# Minibinder variants against an N-acetyltransferase domain-containing protein

The target is an N-acetyltransferase domain-containing protein.

Target sequence: MNIAIGTTKDRSLYEDALHVRRLVFIEEQDVPEEDEIDAFEQESSHLVLYDGEKPVAAGRLRFIDEGVGKIERICVLPSYRGRGVGQMVMAAIEQLAKTKGAKKVKLNAQTHAEPFYKKLGYEVISDVFMDAGIPHVTMVKSLE

Starting binder sequence: MIRIEIEVDENGEEYLIVSIRVGDEIFQVVFRIRADESDEERSEKIKSAIKILLATIEAYEENQ

This is the structural model for those sequences.
């Protein structure tokens, strides 16, 4: 399993990240394409996990305040779910955030994924809200 | 065994590759290295890649 990390300037990497995101968010979850690609792509660090040459999971990281990382666009291809791939992506992106100076990370989780993030040490800090027709909660984790 | 390598592709672009073999599995973390990066930024990429690789291996082993 290989992890590649870069920015939108790393065209092959970024195209692979968009490929996984399209399959999961646009095709599987019916998120509108204009909502999936947003204004934060260029400022984010993008991460792709590969099985051989195949991109199978992705995520991105940006900073929203000093010492606060925002983890977004976490996705795993359906055939790779339940195999620890999501945990590997989260471990990598959290360590990337820590290396870049984050003292905590924040994410908006779909409510069905809340147990996954709780097991990784995240806490819910919001009521349920709708985003793109899917219920979410905001969760945080201290990296200290 | 852990390997830390800088490779150059067909287009002259440089990559930092940190890899380790665990049994028959190879784990890698890859960062692009850019010409406009300082020595400090490159040093931080090396440290980051090693830490990310170790965190990834730990997560993998916990799910075996």
């Amino acid at each position: 399993m290989n992890i590649a990390i870069g920015t939108t300037k790393d065209r092959s990497l970024y195209e692979d990240a968009l490929h996984v995101r399209r399959l999961v968010f646009i095709e599987e979850q019916d998120v509108p394409e204009e909502d999936e690609i947003d204004a934060f792509e260029q400022e984010s660090s993008h991460l792709v996990l590969y099985d051989g040459e195949k991109p199978v999971a992705a995520g991105r990281l940006r900073f929203i305040d000093e010492g606060v990382g925002k983890i977004e666009r976490i996705c795993v291809l359906p055939s790779y779910r339940g195999r620890g791939v999501g945990q590997m992506v989260m471990a990598a992106i959290e360590q990337l955030a820590k290396t870049k100076g984050a003292k905590k990370v924040k994410l908006n989780a779909q409510t069905h994924a809340e147990p996954f993030y709780k097991k990784l040490g995240y806490e819910v800090i919001s009521d349920v809200f709708m985003d793109a027709g899917i219920p979410h909660v905001t969760m945080v984790k201290s990296l200290e | 065994m852990i390997r830390i390598e800088i490779e150059v592709d067909e287009n002259g672009e440089e990559y930092l590759i940190v890899s380790i073999r665990v049994g028959d599995e190879i784990f890698q973390v890859v960062f692009r290295i850019r010409a406009d990066e300082s020595d400090e930024e490159r040093s931080e990429k090396i440290k980051s890649a090693i830490k990310i690789l170790l965190a990834t291996i730990e997560a993998y082993e916990e799910n075996q």

All structures and binding outcomes described here are computed predictions, not measurements.

## The binder's third strand and the end of its helix

F31Y is predicted to leave binding essentially unchanged from the starting design, which serves as the first template and stays in that role. In the binder's third strand, phenylalanine and tyrosine both rest against target I5. The shared aromatic ring probably supplies this nonpolar contact, and the added hydroxyl makes no hydrogen bond to the target.

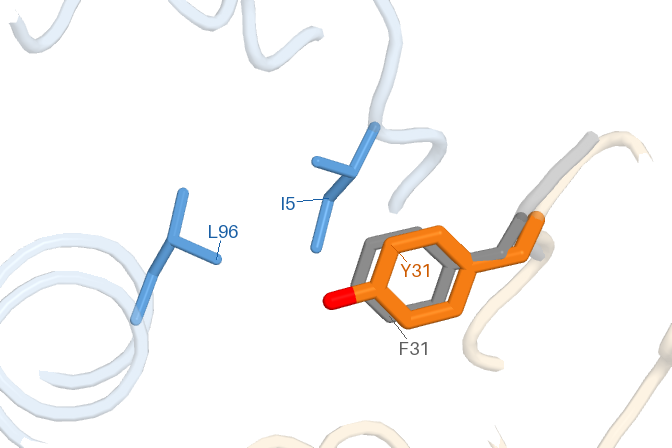
F31Y beside target I5 and L96, with the old side chain in gray, the new one in orange and target residues in blue. Dashes in these pictures mark polar contacts in a single prediction; the discussion ignores those that don't recur across predictions.

At the next strand position, R32T has no appreciable effect on predicted binding and is not kept. Arginine forms a salt bridge with D10 in a target loop, whereas threonine reaches the same aspartate with a hydrogen bond. A positive charge therefore appears dispensable here.

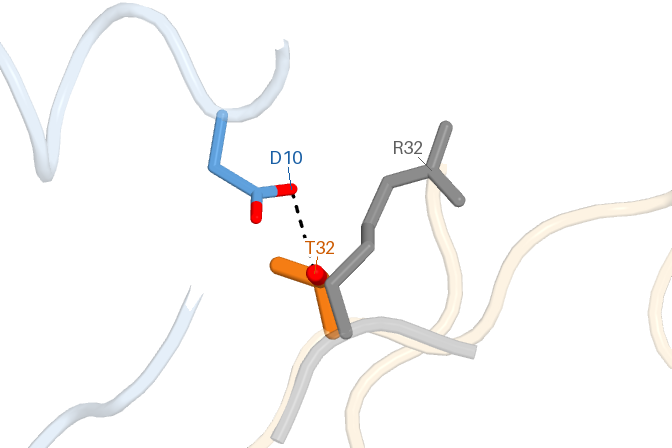
R32T and target D10.

N63Q, near the end of the binder's helix, is also predicted to be neutral, so asparagine remains. The longer glutamine still lies against target G84 and trades a hydrogen bond to target Q87 for simple contact. That bond seems to contribute little.

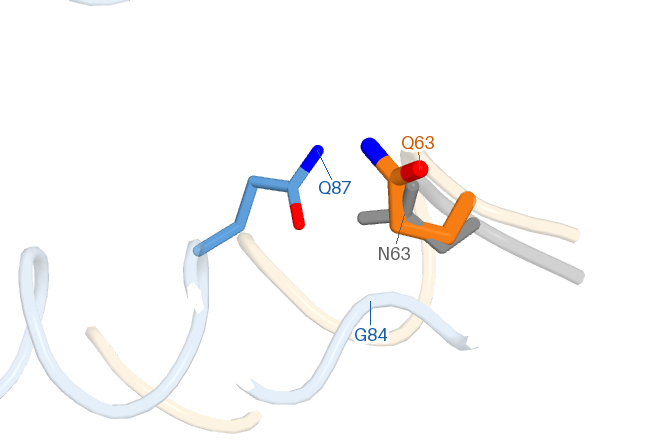
N63Q with target G84 and Q87.

## The strand pairing and its surroundings

V30T+R34F+I50T is predicted to improve binding and becomes the template. Binder position 30 pairs through backbone hydrogen bonds with target I3 and I5 and touches target A4. Threonine preserves all of this with a shape much like valine's, and its hydroxyl adds a hydrogen bond to target N2.

In the binder's loop, F34 gives up arginine's salt bridge to target D10 and leans on target K9, whose long aliphatic stem can suit an aromatic ring. Binder R32 also loses its salt bridge to that aspartate. Helix position 50 has no lasting target contact before or after. The new hydrogen bond is a plausible source of the gain, but the changes are not tested separately.

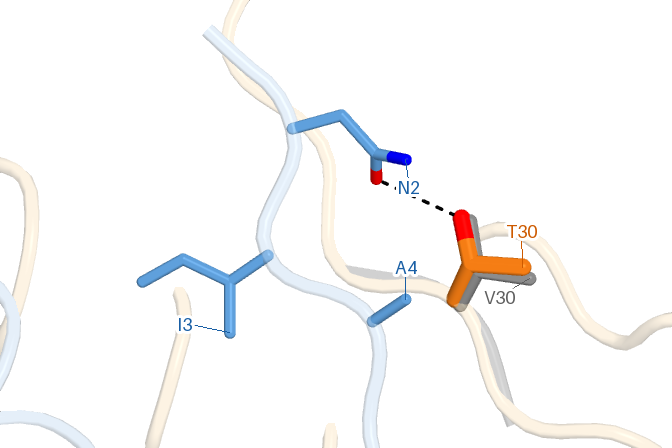
V30T with target N2, I3 and A4.

Q28S+K51L brings a further predicted improvement in binding and is adopted as the template. Strand residue S28 retains the backbone pairing with target M1 and I3, along with the hydrogen bond that glutamine makes to target N2 in the previous template. On the binder's helix, leucine lies against target Q95 just as lysine does, while binder A59 draws back from target M88. These contacts do not explain the gain, and neither change can be credited alone.

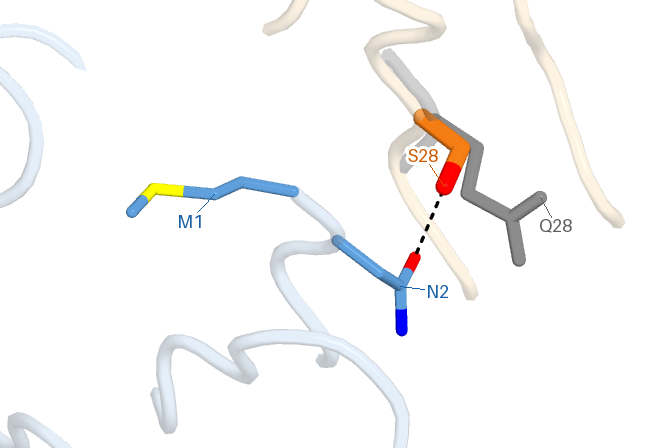
Q28S with target M1 and N2.

S28F+R32Y+I52F is predicted to impair binding severely and is discarded. The mutant cannot be placed reliably on the target, so its contacts are unknown. In the template, binder S28 hydrogen-bonds to target N2, binder R32 touches target D10, and binder I52 sits among target I5, A92, Q95 and L96. Aromatic rings could crowd the strand pairing or the largely nonpolar site around position 52, although the responsible change is not identified.

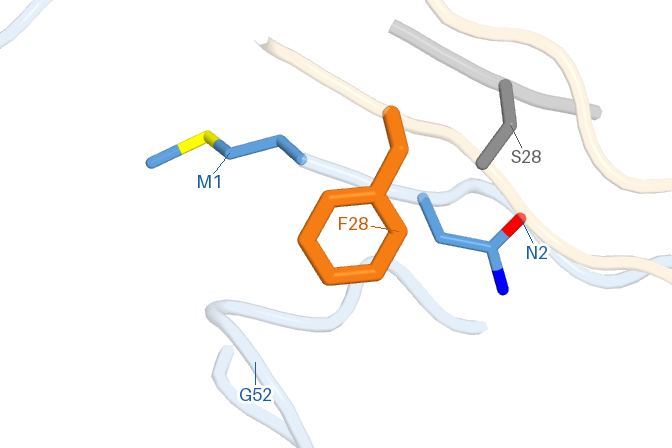
S28F, with the mutant laid onto the template's pose, near target M1, N2 and G52.

## Contacts near the target's K9–D10 loop

Predicted binding holds steady with R32Q+F34L+S48P, and the template is retained. Binder Q32 stays against target D10, and L34 takes over the contact with target K9, suggesting that neither the charge at 32 nor the ring at 34 is essential. In the binder's helix, P48 meets target T99, which serine only grazes, and A59 regains target M88. These additions bring no net benefit.

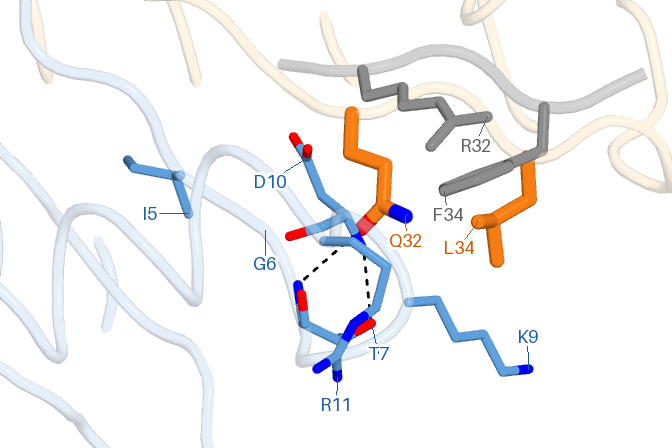
R32Q and F34L with target I5, G6, T7, K9, D10 and R11.

Y15N makes no evident difference to predicted binding and is not carried forward. Tyrosine in the binder's second strand only brushes target D10 and S12, and the smaller asparagine has no persistent contact. The position appears peripheral.

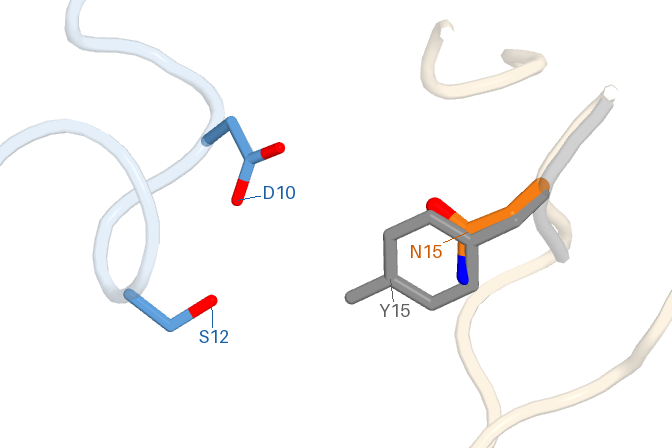
Y15N with target D10 and S12.

## The strand and helix faces of the interface

For S28T+R32L+A55G, the prediction is a large impairment of binding, and the template stands. Binder T28 keeps the backbone pairing but loses serine's hydrogen bond to target N2, while L32 sets a nonpolar side chain against the charged target D10. On the helix, A55 touches target A91 and Q95, whereas glycine hardly reaches A91 and loses Q95. Binder N63 also leaves target Q87, though A59 recovers target M88. Glycine tends to destabilize helices as well, so any of the changes could contribute.

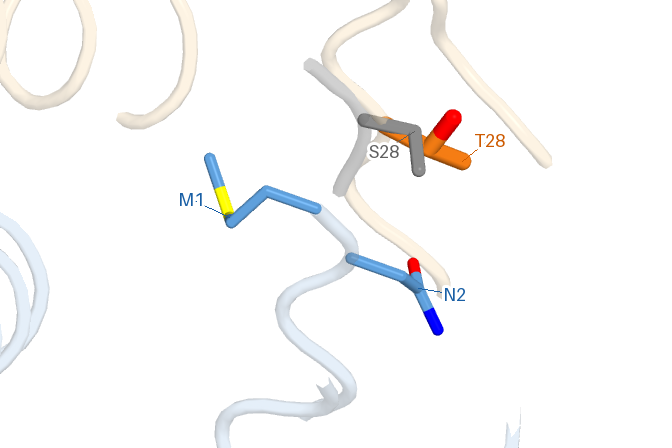
S28T with target M1 and N2.

R32N+T56S+A59V is predicted to impair binding and is set aside. Binder N32 gains a hydrogen bond to target D10, and V59 fits more closely than alanine against target Q87 and M88. However, S56, lacking threonine's methyl group, keeps target M88 but loses target I3. Binder T30 also loses its hydrogen bond to target N2 and its contact with target A4, and binder A55 separates from target A91. The spread of these losses suggests a shift in how the binder sits, without showing which change causes it.

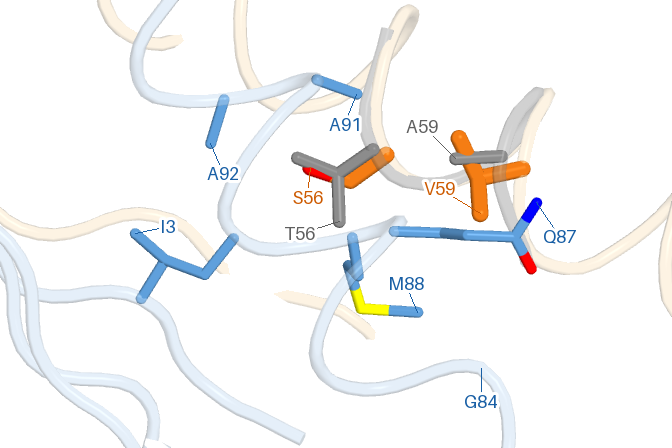
T56S and A59V with target I3, G84, Q87, M88, A91 and A92.

The single change T30F is predicted to impair binding, so threonine stays. Phenylalanine preserves the backbone pairing with target I3 and I5 and lies over target N2 and A4, but it cannot form threonine's side-chain hydrogen bond to N2. Binder E13 also comes close to the like-charged target D10. Added contacts from binder F27 to target M1 and binder A59 to target M88 do not compensate. A compact residue with a hydroxyl seems to suit this site better than a large ring.

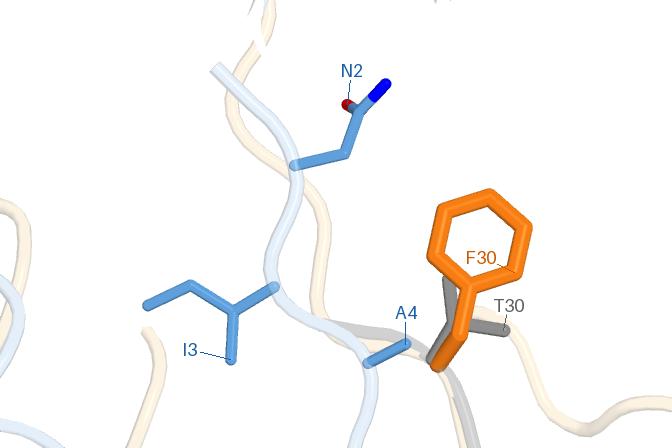
T30F with target N2, I3 and A4.

With Y60V, predicted binding is about the same, and the template keeps tyrosine. Both residues reach target M88 from the binder's helix. A smaller nonpolar side chain is apparently enough to meet the flexible methionine.

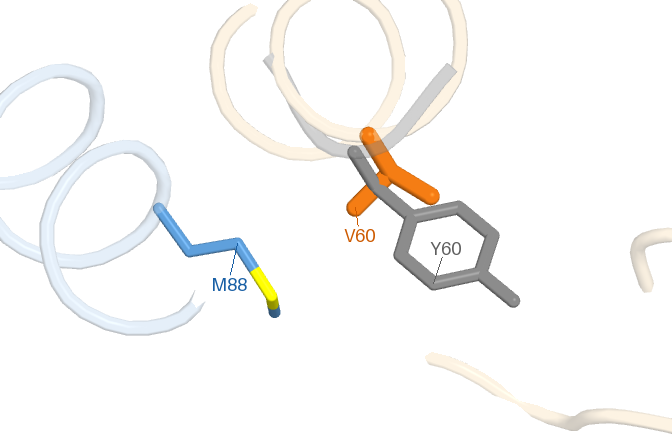
Y60V and target M88.

F31Y+S48A+A55L is likewise neutral for predicted binding and is not adopted. Binder Y31 touches target L96 as well as I5, and A48 moves against target T99. Binder L55 keeps alanine's contact with target Q95 but loses target A91. Elsewhere, binder R32 gains backbone pairing with target I5, binder T56 meets target A92, and binder Q64 hydrogen-bonds to the backbone of target R83, while binder I52 loses target I5. The gains and losses may offset one another.

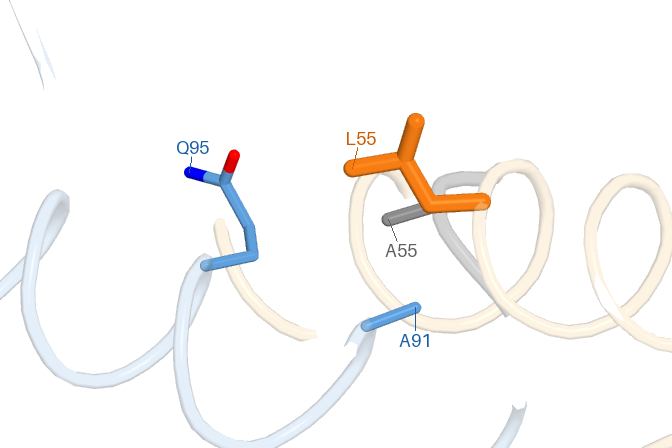
A55L with target A91 and Q95.

## The center of the paired strand

S28V+V29Y+T30L is predicted to impair binding sharply and is dropped. Binder V28 still pairs with target M1 and I3, but neither it nor L30 has a side chain able to hydrogen-bond to target N2. L30 also loses the backbone pairing with target I3 and I5, retaining only a glancing contact with I3.

Binder Y29 presses against target I5, which valine only skims, while binder F31 loses that residue and binder R32 loses target D10. Binder F27 shifts from target M88 to M1, and binder A59 picks up M88. The strand appears to peel partly away, perhaps displaced by the tyrosine, though no change is isolated.

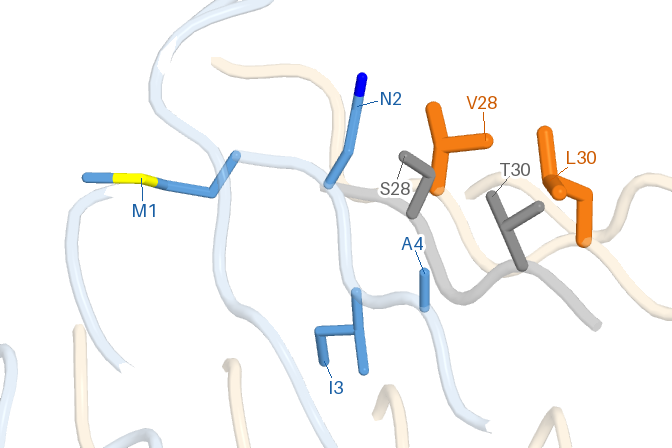
S28V and T30L with target M1, N2, I3 and A4.

A severe impairment of binding is also predicted for F27E+V29Y, which leaves the template in place. No dependable bound arrangement emerges. In the template, binder F27 contacts target M88, and V29 sits lightly against target N2, I3 and I5. Glutamate would put a charge beside a nonpolar methionine, and tyrosine may be too large for the space. V29Y occurs in this mutant and the previous one, which makes it a suspect without establishing its role.

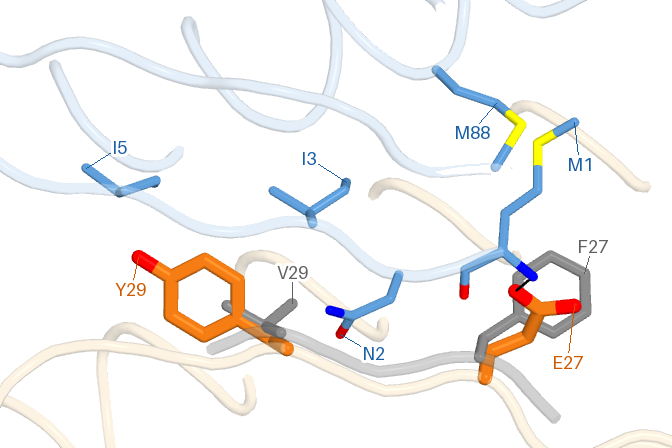
V29Y and F27E with target M1, N2, I3, I5 and M88.

## The target's helix and the neighboring I5

A55S+A59S neither improves nor impairs predicted binding, and both alanines are retained. Binder S55 keeps the contacts with target A91 and Q95 and adds a hydrogen bond to Q95. Binder S59 sits closer than alanine to target M88 and hydrogen-bonds to the backbone of target Q87 and M88. Meanwhile, binder F27 loses target M88 and binder N63 loses target Q87. Small polar residues fit here, but their new bonds may only repay the cost of shedding water.

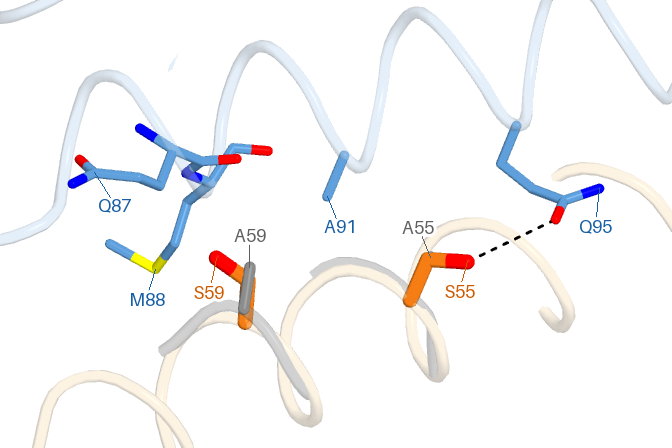
A55S and A59S with target Q87, M88, A91 and Q95.

L51D leaves predicted binding largely unaffected and is not kept. Aspartate lies against target Q95, as do leucine and, earlier, lysine. This helix position seems to have little preference for charge or hydrophobicity, consistent with a polar partner at the rim of the interface.

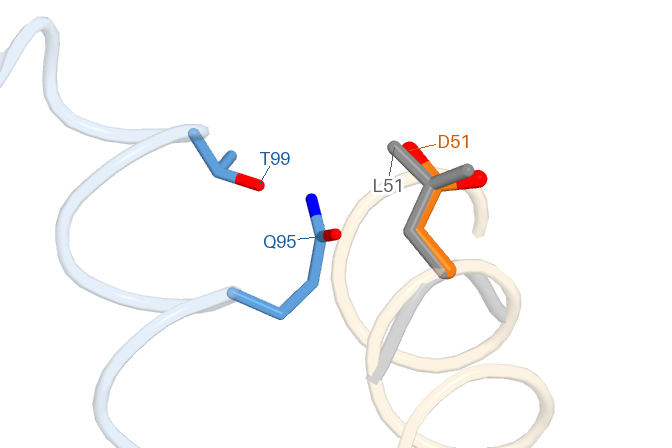
L51D with target Q95 and T99.

F31Y, now made alone on the current template, is predicted to improve binding and is carried forward. Tyrosine keeps phenylalanine's contact with target I5, while binder A59 gains target M88 and binder N63 loses target Q87. These small shifts do not account for the improvement. Because the same change is neutral in the starting design and within F31Y+S48A+A55L, its benefit may depend on the surrounding sequence.

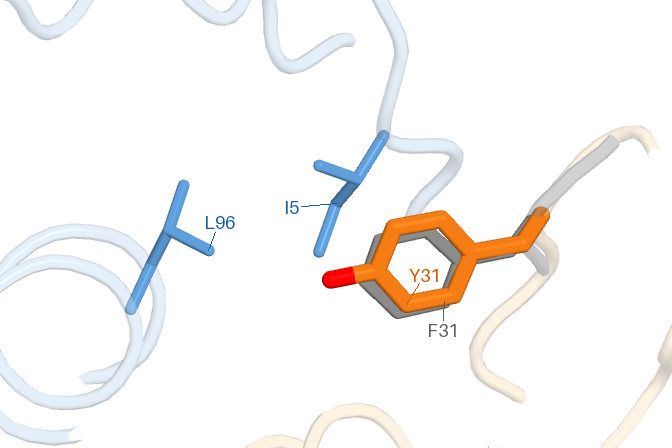
F31Y with target I5 and L96.

## The resulting design and the target's preferences

The best design carries Q28S+V30T+F31Y+R34F+I50T+K51L. It is predicted to bind far better than the starting design, and its interface is modelled with confidence.

Final binder sequence: MIRIEIEVDENGEEYLIVSIRVGDEIFSVTYRIFADESDEERSEKIKSATLILLATIEAYEENQ

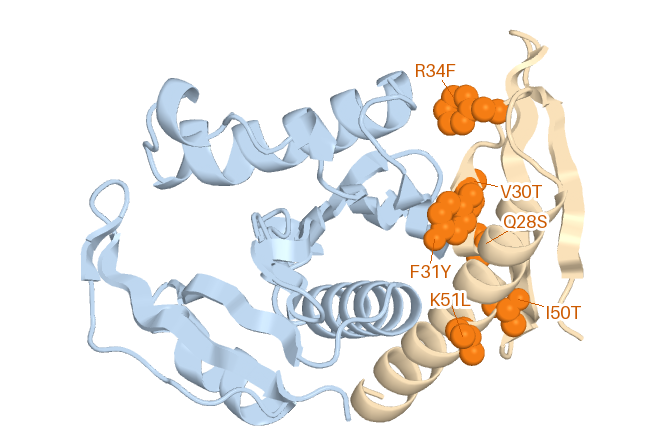
The whole final complex, with the target in pale blue, the binder in pale orange and side chains that differ from the start as orange spheres.

The predictions favor a binder strand whose positions 26, 28 and 30 pair with the backbone of target M1, I3 and I5. Serine at 28 and threonine at 30 also hydrogen-bond to target N2, and an aromatic residue at 31 covers target I5, with tyrosine preferred in the final context.

On the binder's helix, the favored design places I52 among target I5, A92, Q95 and L96, and T56 against target I3 and M88. Alanine or serine serves at binder positions 55 and 59, and tyrosine or valine at 60. Binder positions 15, 48, 51 and 63 accept the alternatives tried. Near target K9 and D10, salt bridges appear unnecessary: threonine or glutamine is tolerated at binder position 32, and phenylalanine or leucine at 34.

The clearest thing to avoid is phenylalanine at binder position 30, the only change predicted to impair binding by itself. Evidence from combined changes also argues, less firmly, against large rings at 28, 29 and 52, a charge at 27, glycine at 55, a smaller residue at 56, and anything that disturbs the strand pairing or the hydrogen bonds to target N2.